The surface this nanobody covers on its target, an HMA domain-containing protein from Cellulomonadaceae, is made of strands, nearby loops and a stretch of helix. It is largely nonpolar, rich in valine and proline, with a few glutamates.

Target sequence: MFRSVAGGTPGGRSQGRVVGEPRSARPYAHPVPSYRVRVVPGVLHRGVDPAAVLPAAIEAAGERTTVEAGTVEVVRGEPRITVRYEALDDQTASDVGRAVVARVGELVVVETSRVTRRSGARWYPMR

Starting nanobody: DVQLVESGGGLVQPGGSLRLSCAASESISNFPLIAWYRQGPGEQRELVAVIILATTIEYADSVKGRFTISRDNAKNMVYLLMSNLRPEDTAVYYCNRGSRGPWGQGTQVTVSS

Modelled complex:
């Protein structure tokens, strides 16, 4: 989620000291996994501006993690919202996805939803 | 329940332009998707242009750069402006709020010399 360390500008920080490190924005580690939640929206609730739906979905994910992208598209004649985001594990990713679905559901009838995890070029269901 | 009525079709020469209209019996703002489809003789209905959640517009590759979908919420209308028409654009054109029925009668567009 949040790290207590700064994001390291080249101008300044990390290269000037050589020492070994504390913790900071510099990654020791592993790339953060990418997930996506996909939602098929149905009828909008009364008074809802359809243009507000995608931004609300992106904001709900962004309150919890880093959002990589948000899009809408049509698939086989149905609308589909996709929000792609980072999470450290499947449980956190499910929590983020659930928050997105709940927020979208305040604006539209949610027909279906699904969270998947990226591995390489493919996206897999979670358990 | 919701009725969508297409109009504005006709006979036009290649290279010509035509604007189709779709009148809705209920507010088009209630639908997450509103789209134009077309069906040529003996063919399946195919998506031509779509507005998704009022924010995203997509077109079939075959019409990109030539067709423009738009809407007028106050009049409850959706439009398809077709320019540089080709014989292969000949079809019955339909508007709908997805791939689900019911479908209207459509409006015939014929592009012929």

All structures here are modelled, and each effect on binding is a computed judgment of the predicted interface, not a measurement. Numbering is sequential along each chain, with no antibody scheme. Each variant makes one change to the working design, the best so far, and is compared with it.

Q: Binder L53, in CDR2, packs against target V53 and I81 and makes a backbone hydrogen bond with target A51. What does L53I do?

A: The variant ranks far worse, with no reliable pose. Isoleucine is as large and nonpolar as leucine but branches nearer the backbone, so shape probably matters here.

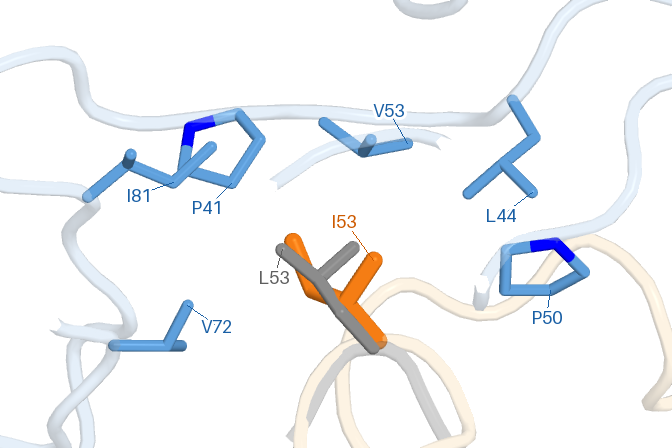
L53I near target V53 and I81, with the old side chain gray, the new one orange and target residues blue. Dashes in these pictures mark polar contacts in a single prediction; only those that persist from model to model count as bonds in the text.

Q: How does L53W fare in the same spot, against target V53 and I81?

A: Predicted affinity falls sharply, and the binder cannot be placed with confidence. The rigid indole may be too large for the space leucine fills.

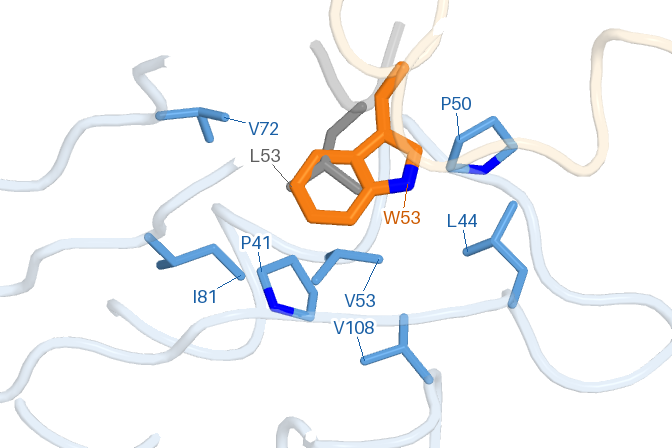
L53W among target P41, V53, I81 and V108.

Q: In CDR3, binder S99 rests on target G77, in a loop, and their backbones share a hydrogen bond. What follows from S99E?

A: It ranks better, and S99E joins the working design. E99 still touches G77, without the hydrogen bond. Binder R100, already paired with target E78, gains a salt bridge to target E111, while binder L33 loses contact with E78. The benefit may be indirect, through a shift in CDR3 that repositions the arginine.

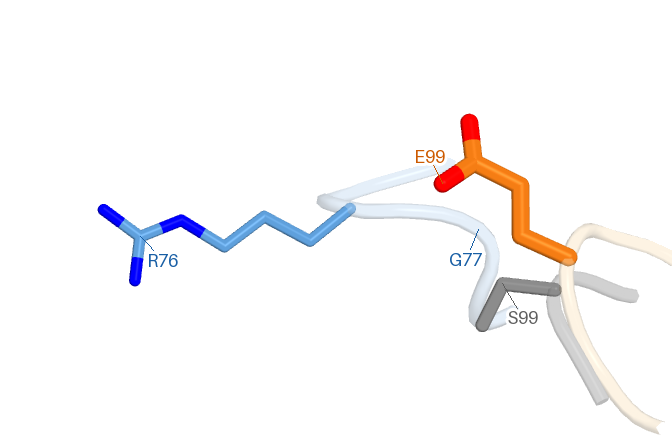
S99E beside target R76 and G77.

Q: Binder I52, in CDR2, lies along target strand residues V72, E73 and V74. What is the effect of I52F?

A: The change is computed to be strongly unfavorable, leaving no dependable pose. A flat ring probably cannot settle against this strand as compact isoleucine does.

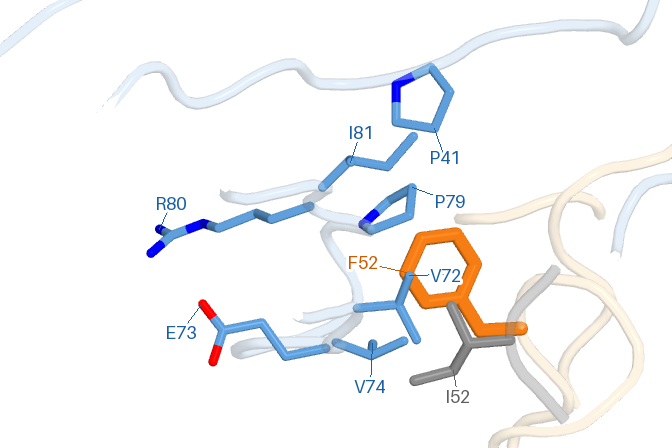
I52F with target V72, E73, V74 and P79.

Q: Binder A54, also in CDR2, touches P50 and A51 in the target helix. What happens with A54F?

A: Predicted affinity drops steeply, and the docking becomes uncertain. Alanine lets the loop sit close to the helix, and a phenyl ring would likely push them apart.

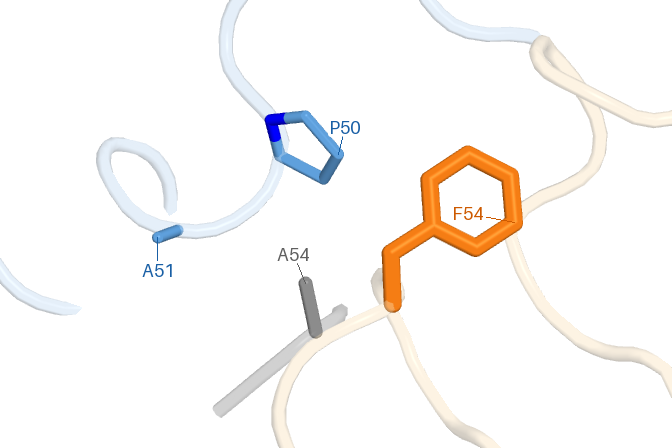
A54F next to target P50 and A51.

Q: Binder I52 contacts target E73 as well as the valines flanking it. How does I52R compare?

A: It ranks far worse and yields no convincing complex. Neighboring side chains on a strand point opposite ways, so the E73 carboxylate may face away, leaving a long, charged arginine against valines.

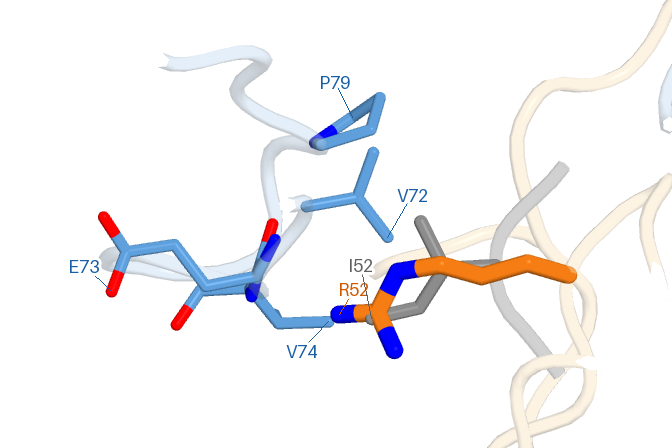
I52R laid onto the earlier design's pose, with target V72, E73 and V74.

Q: Binder T55, in CDR2, packs on target A51. What comes of T55I?

A: This variant ranks worse. I55 still packs on A51, so the contacts do not explain the decline. Threonine's smaller size or its hydroxyl may suit the loop.

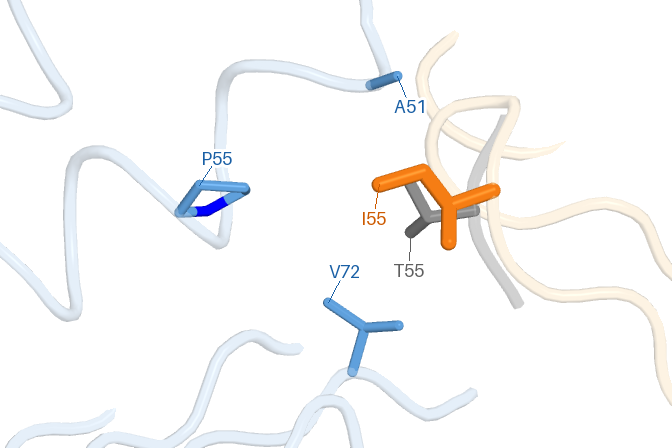
T55I near target A51, P55 and V72.

Q: In CDR1, binder L33 sits against target V74 and P79. What does L33F do?

A: Predicted affinity falls a long way, and no trustworthy pose emerges. Phenylalanine is nonpolar too, so its bulk and flatness are the likely problem.

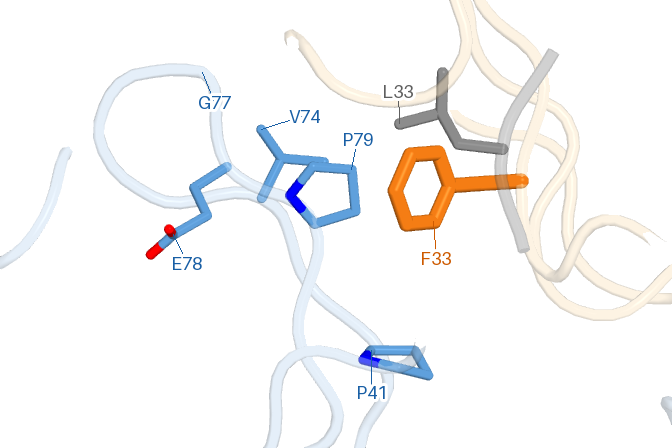
L33F with target V74, E78 and P79.

Q: With S99E now present, binder L53 still contacts target A51, V53 and I81. How does L53I fare in this setting?

A: It again ranks far worse, its placement unresolved. The apparent preference for leucine's shape holds with either residue at binder position 99.

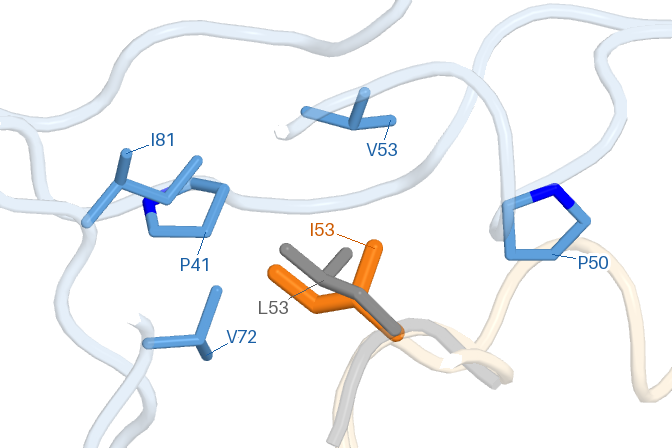
L53I among target P41, V53, V72 and I81.

Q: What happens when L33A shortens the binder side chain that touches target V74 and P79?

A: The change is computed to be unfavorable. A33 keeps the contact with P79 but no longer reaches V74, and that lost nonpolar packing probably accounts for the cost.

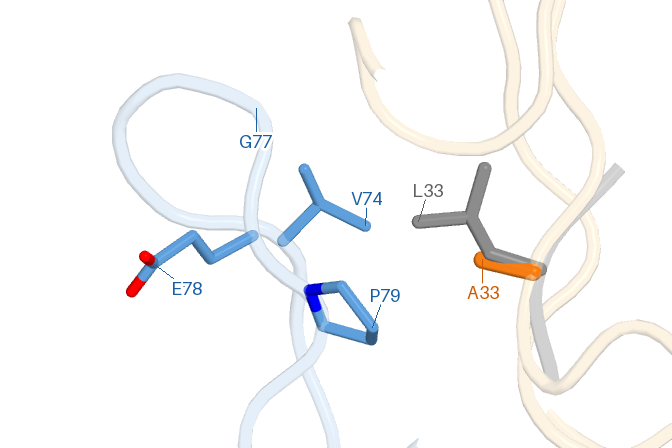
L33A beside target V74 and P79.

Q: L53N puts an amide on the binder where leucine meets target V53 and I81. What is the result?

A: Predicted affinity plunges, with no well-defined pose. Asparagine branches where leucine does, but its polar end would find no side-chain hydrogen-bond partner in valine or isoleucine. The site seems to need nonpolar character as well as shape.

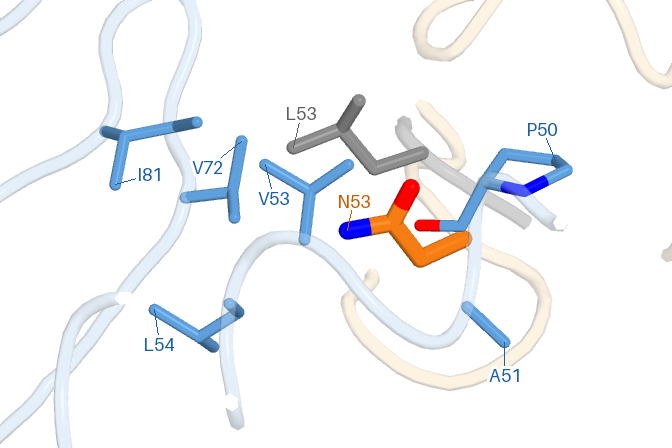
L53N with target A51, V53 and I81.

Q: How does L33H do in place of the binder leucine lying on target V74 and P79?

A: It ranks far worse, and the model cannot settle on a binding mode. Both rings tried here cost more than alanine, suggesting that a misfit is harder to absorb than a gap.

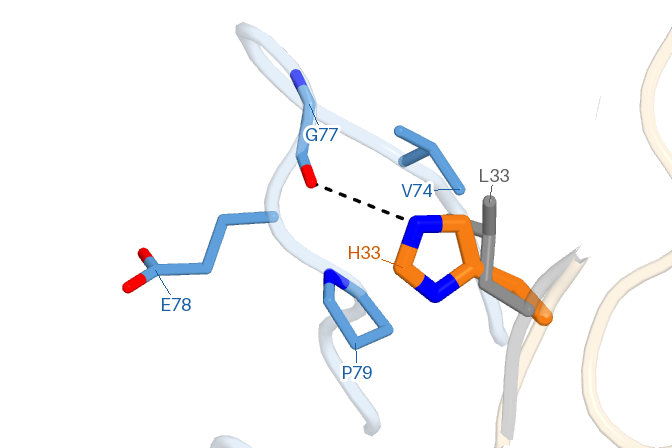
L33H near target V74, E78 and P79.

Q: Binder T56, in CDR2, packs on target V72. What follows from T56R?

A: Predicted affinity rises greatly, and the working design now carries T56R alongside S99E. R56 keeps the V72 contact and adds a hydrogen bond to target T71. Binder T55 moves from target A51 to V72, and binder R100 loses its salt bridge to target E78. Arginine probably suits this spot because its stem can cover the valine while its tip reaches a polar partner.

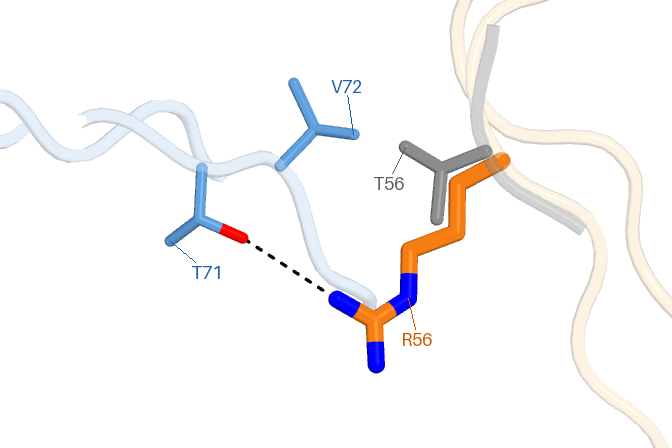
T56R against target T71 and V72.

Q: Binder E99 now only grazes target G77. What is the effect of E99Y?

A: The variant ranks far worse. Y99 makes no consistent contact with the target, and losing so faint a touch hardly explains the drop. As with S99E, the position may act through the shape or charge of CDR3.

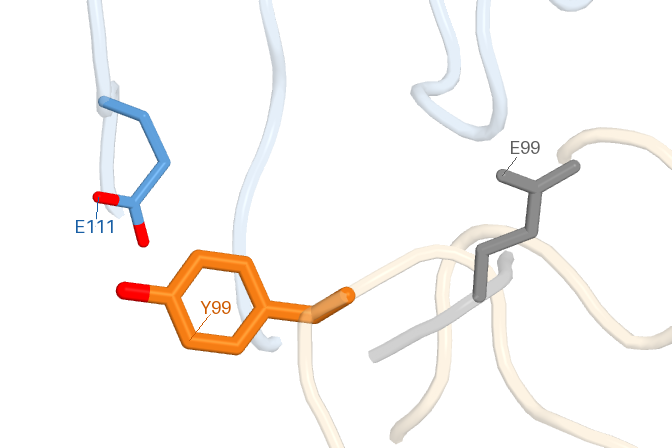
E99Y with target E111, the old binder laid onto the new pose.

Q: Binder L53 bonds to target A51 through its backbone and meets target V53 and I81 through its side chain. What does L53P do?

A: It is computed to be highly unfavorable, and the pose is left in doubt. Proline lacks leucine's reach, restricts the loop and has no backbone NH to donate, any of which could disturb these contacts.

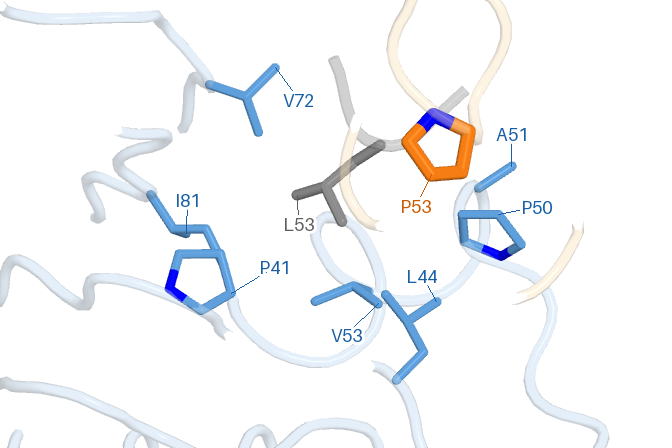
L53P laid onto the earlier design's pose, with target A51, V53 and I81.

Q: Binder P32, in CDR1, nestles against target P41, G42, L44 and P79. How does P32I compare?

A: Predicted affinity falls heavily. I32 touches the same residues, and binder L53 even gains contacts with target P50 and V72. However, binder N30 loses its backbone hydrogen bond to target L44, binder T55 leaves V72, and the salt bridge from binder R100 to target E111 disappears. Proline's rigidity may hold CDR1 in a shape that seats the whole binder.

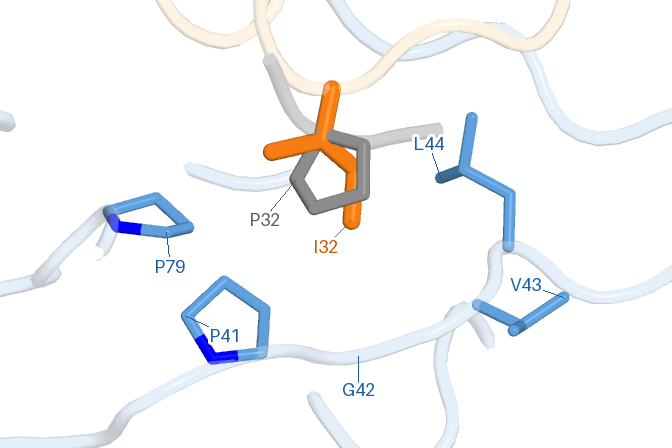
P32I among target P41, G42, L44 and P79.

Q: Binder T55 now leans on target V72. What comes of T55E?

A: It ranks far worse. E55 only brushes target A51, L54, P55 and V72, and binder R56 loses its hydrogen bond to target T71. A carboxylate is likely ill suited to these nonpolar neighbors and may draw the arginine away. Both replacements tried here are larger than threonine, so size could matter too.

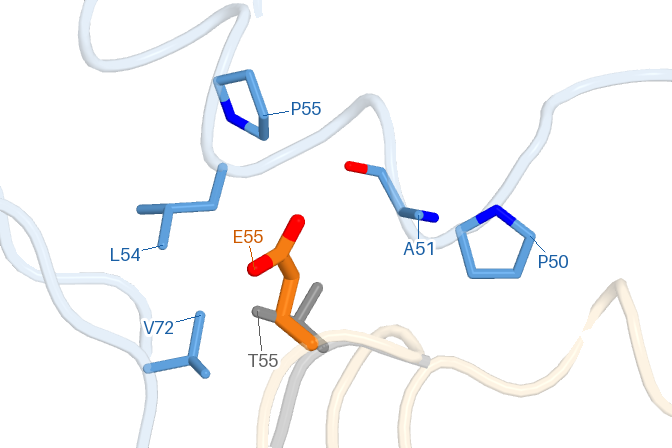
T55E near target A51, L54, P55 and V72.

Q: I52L rearranges the branching of the binder side chain on target V72, E73 and V74. What happens?

A: The change is computed to be very unfavorable. L52 keeps those contacts and adds target P79, while binder T55 slips from V72 back to target A51. The contacts alone do not explain so large a loss, but the results at this position together suggest a close fit to isoleucine's shape.

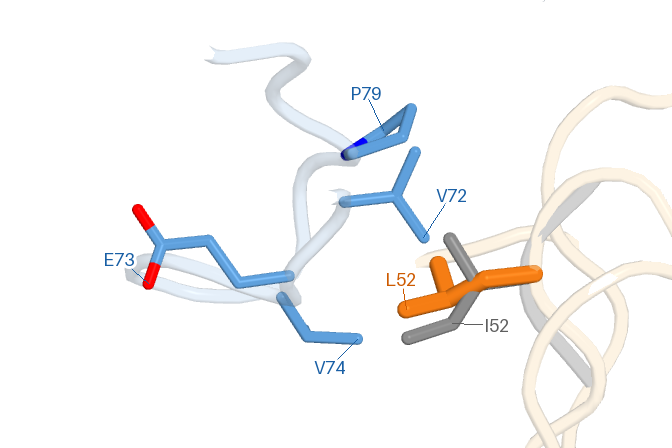
I52L with target V72, E73, V74 and P79.

The best design overall carries S99E and T56R. It ranks far better than the start, and its interface is predicted with confidence.

Final nanobody: DVQLVESGGGLVQPGGSLRLSCAASESISNFPLIAWYRQGPGEQRELVAVIILATRIEYADSVKGRFTISRDNAKNMVYLLMSNLRPEDTAVYYCNRGERGPWGQGTQVTVSS

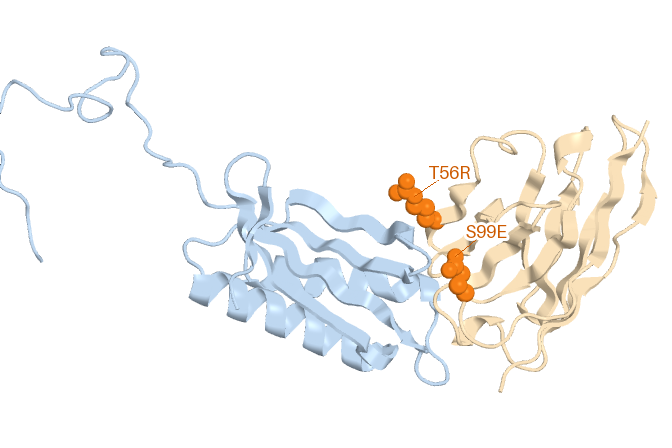
The whole final complex, with the target pale blue, the binder pale orange and the side chains changed by T56R and S99E as orange spheres.

For this target, the predictions favor a closely fitted nonpolar core from CDR1 and CDR2. That means binder L53 against target V53 and I81, binder I52 along target V72 to V74, and binder L33 on target V74 and P79, with binder V50 also touching V74. Rigid binder P32 is preferred against target P41, G42, L44 and P79, close to the backbone hydrogen bond between binder N30 and target L44. Small side chains do best among those tried at binder 54 and 55, with alanine by the target helix and threonine on target V72.

Around that core, the predictions favor long, charged side chains. Binder R56, reaching target T71, brings the largest computed gain, and glutamate at binder 99 is favored, with neighboring R100 pairing with target E111. They argue against aromatic rings at binder 33, 52, 53, 54 and 99, polar or charged groups in the core, glutamate at 55, proline at 53 and trimming 33 to alanine. Even swapping leucine and isoleucine at 52 or 53 is predicted to be costly, so a binder should match the shape of this surface as well as its nonpolar character.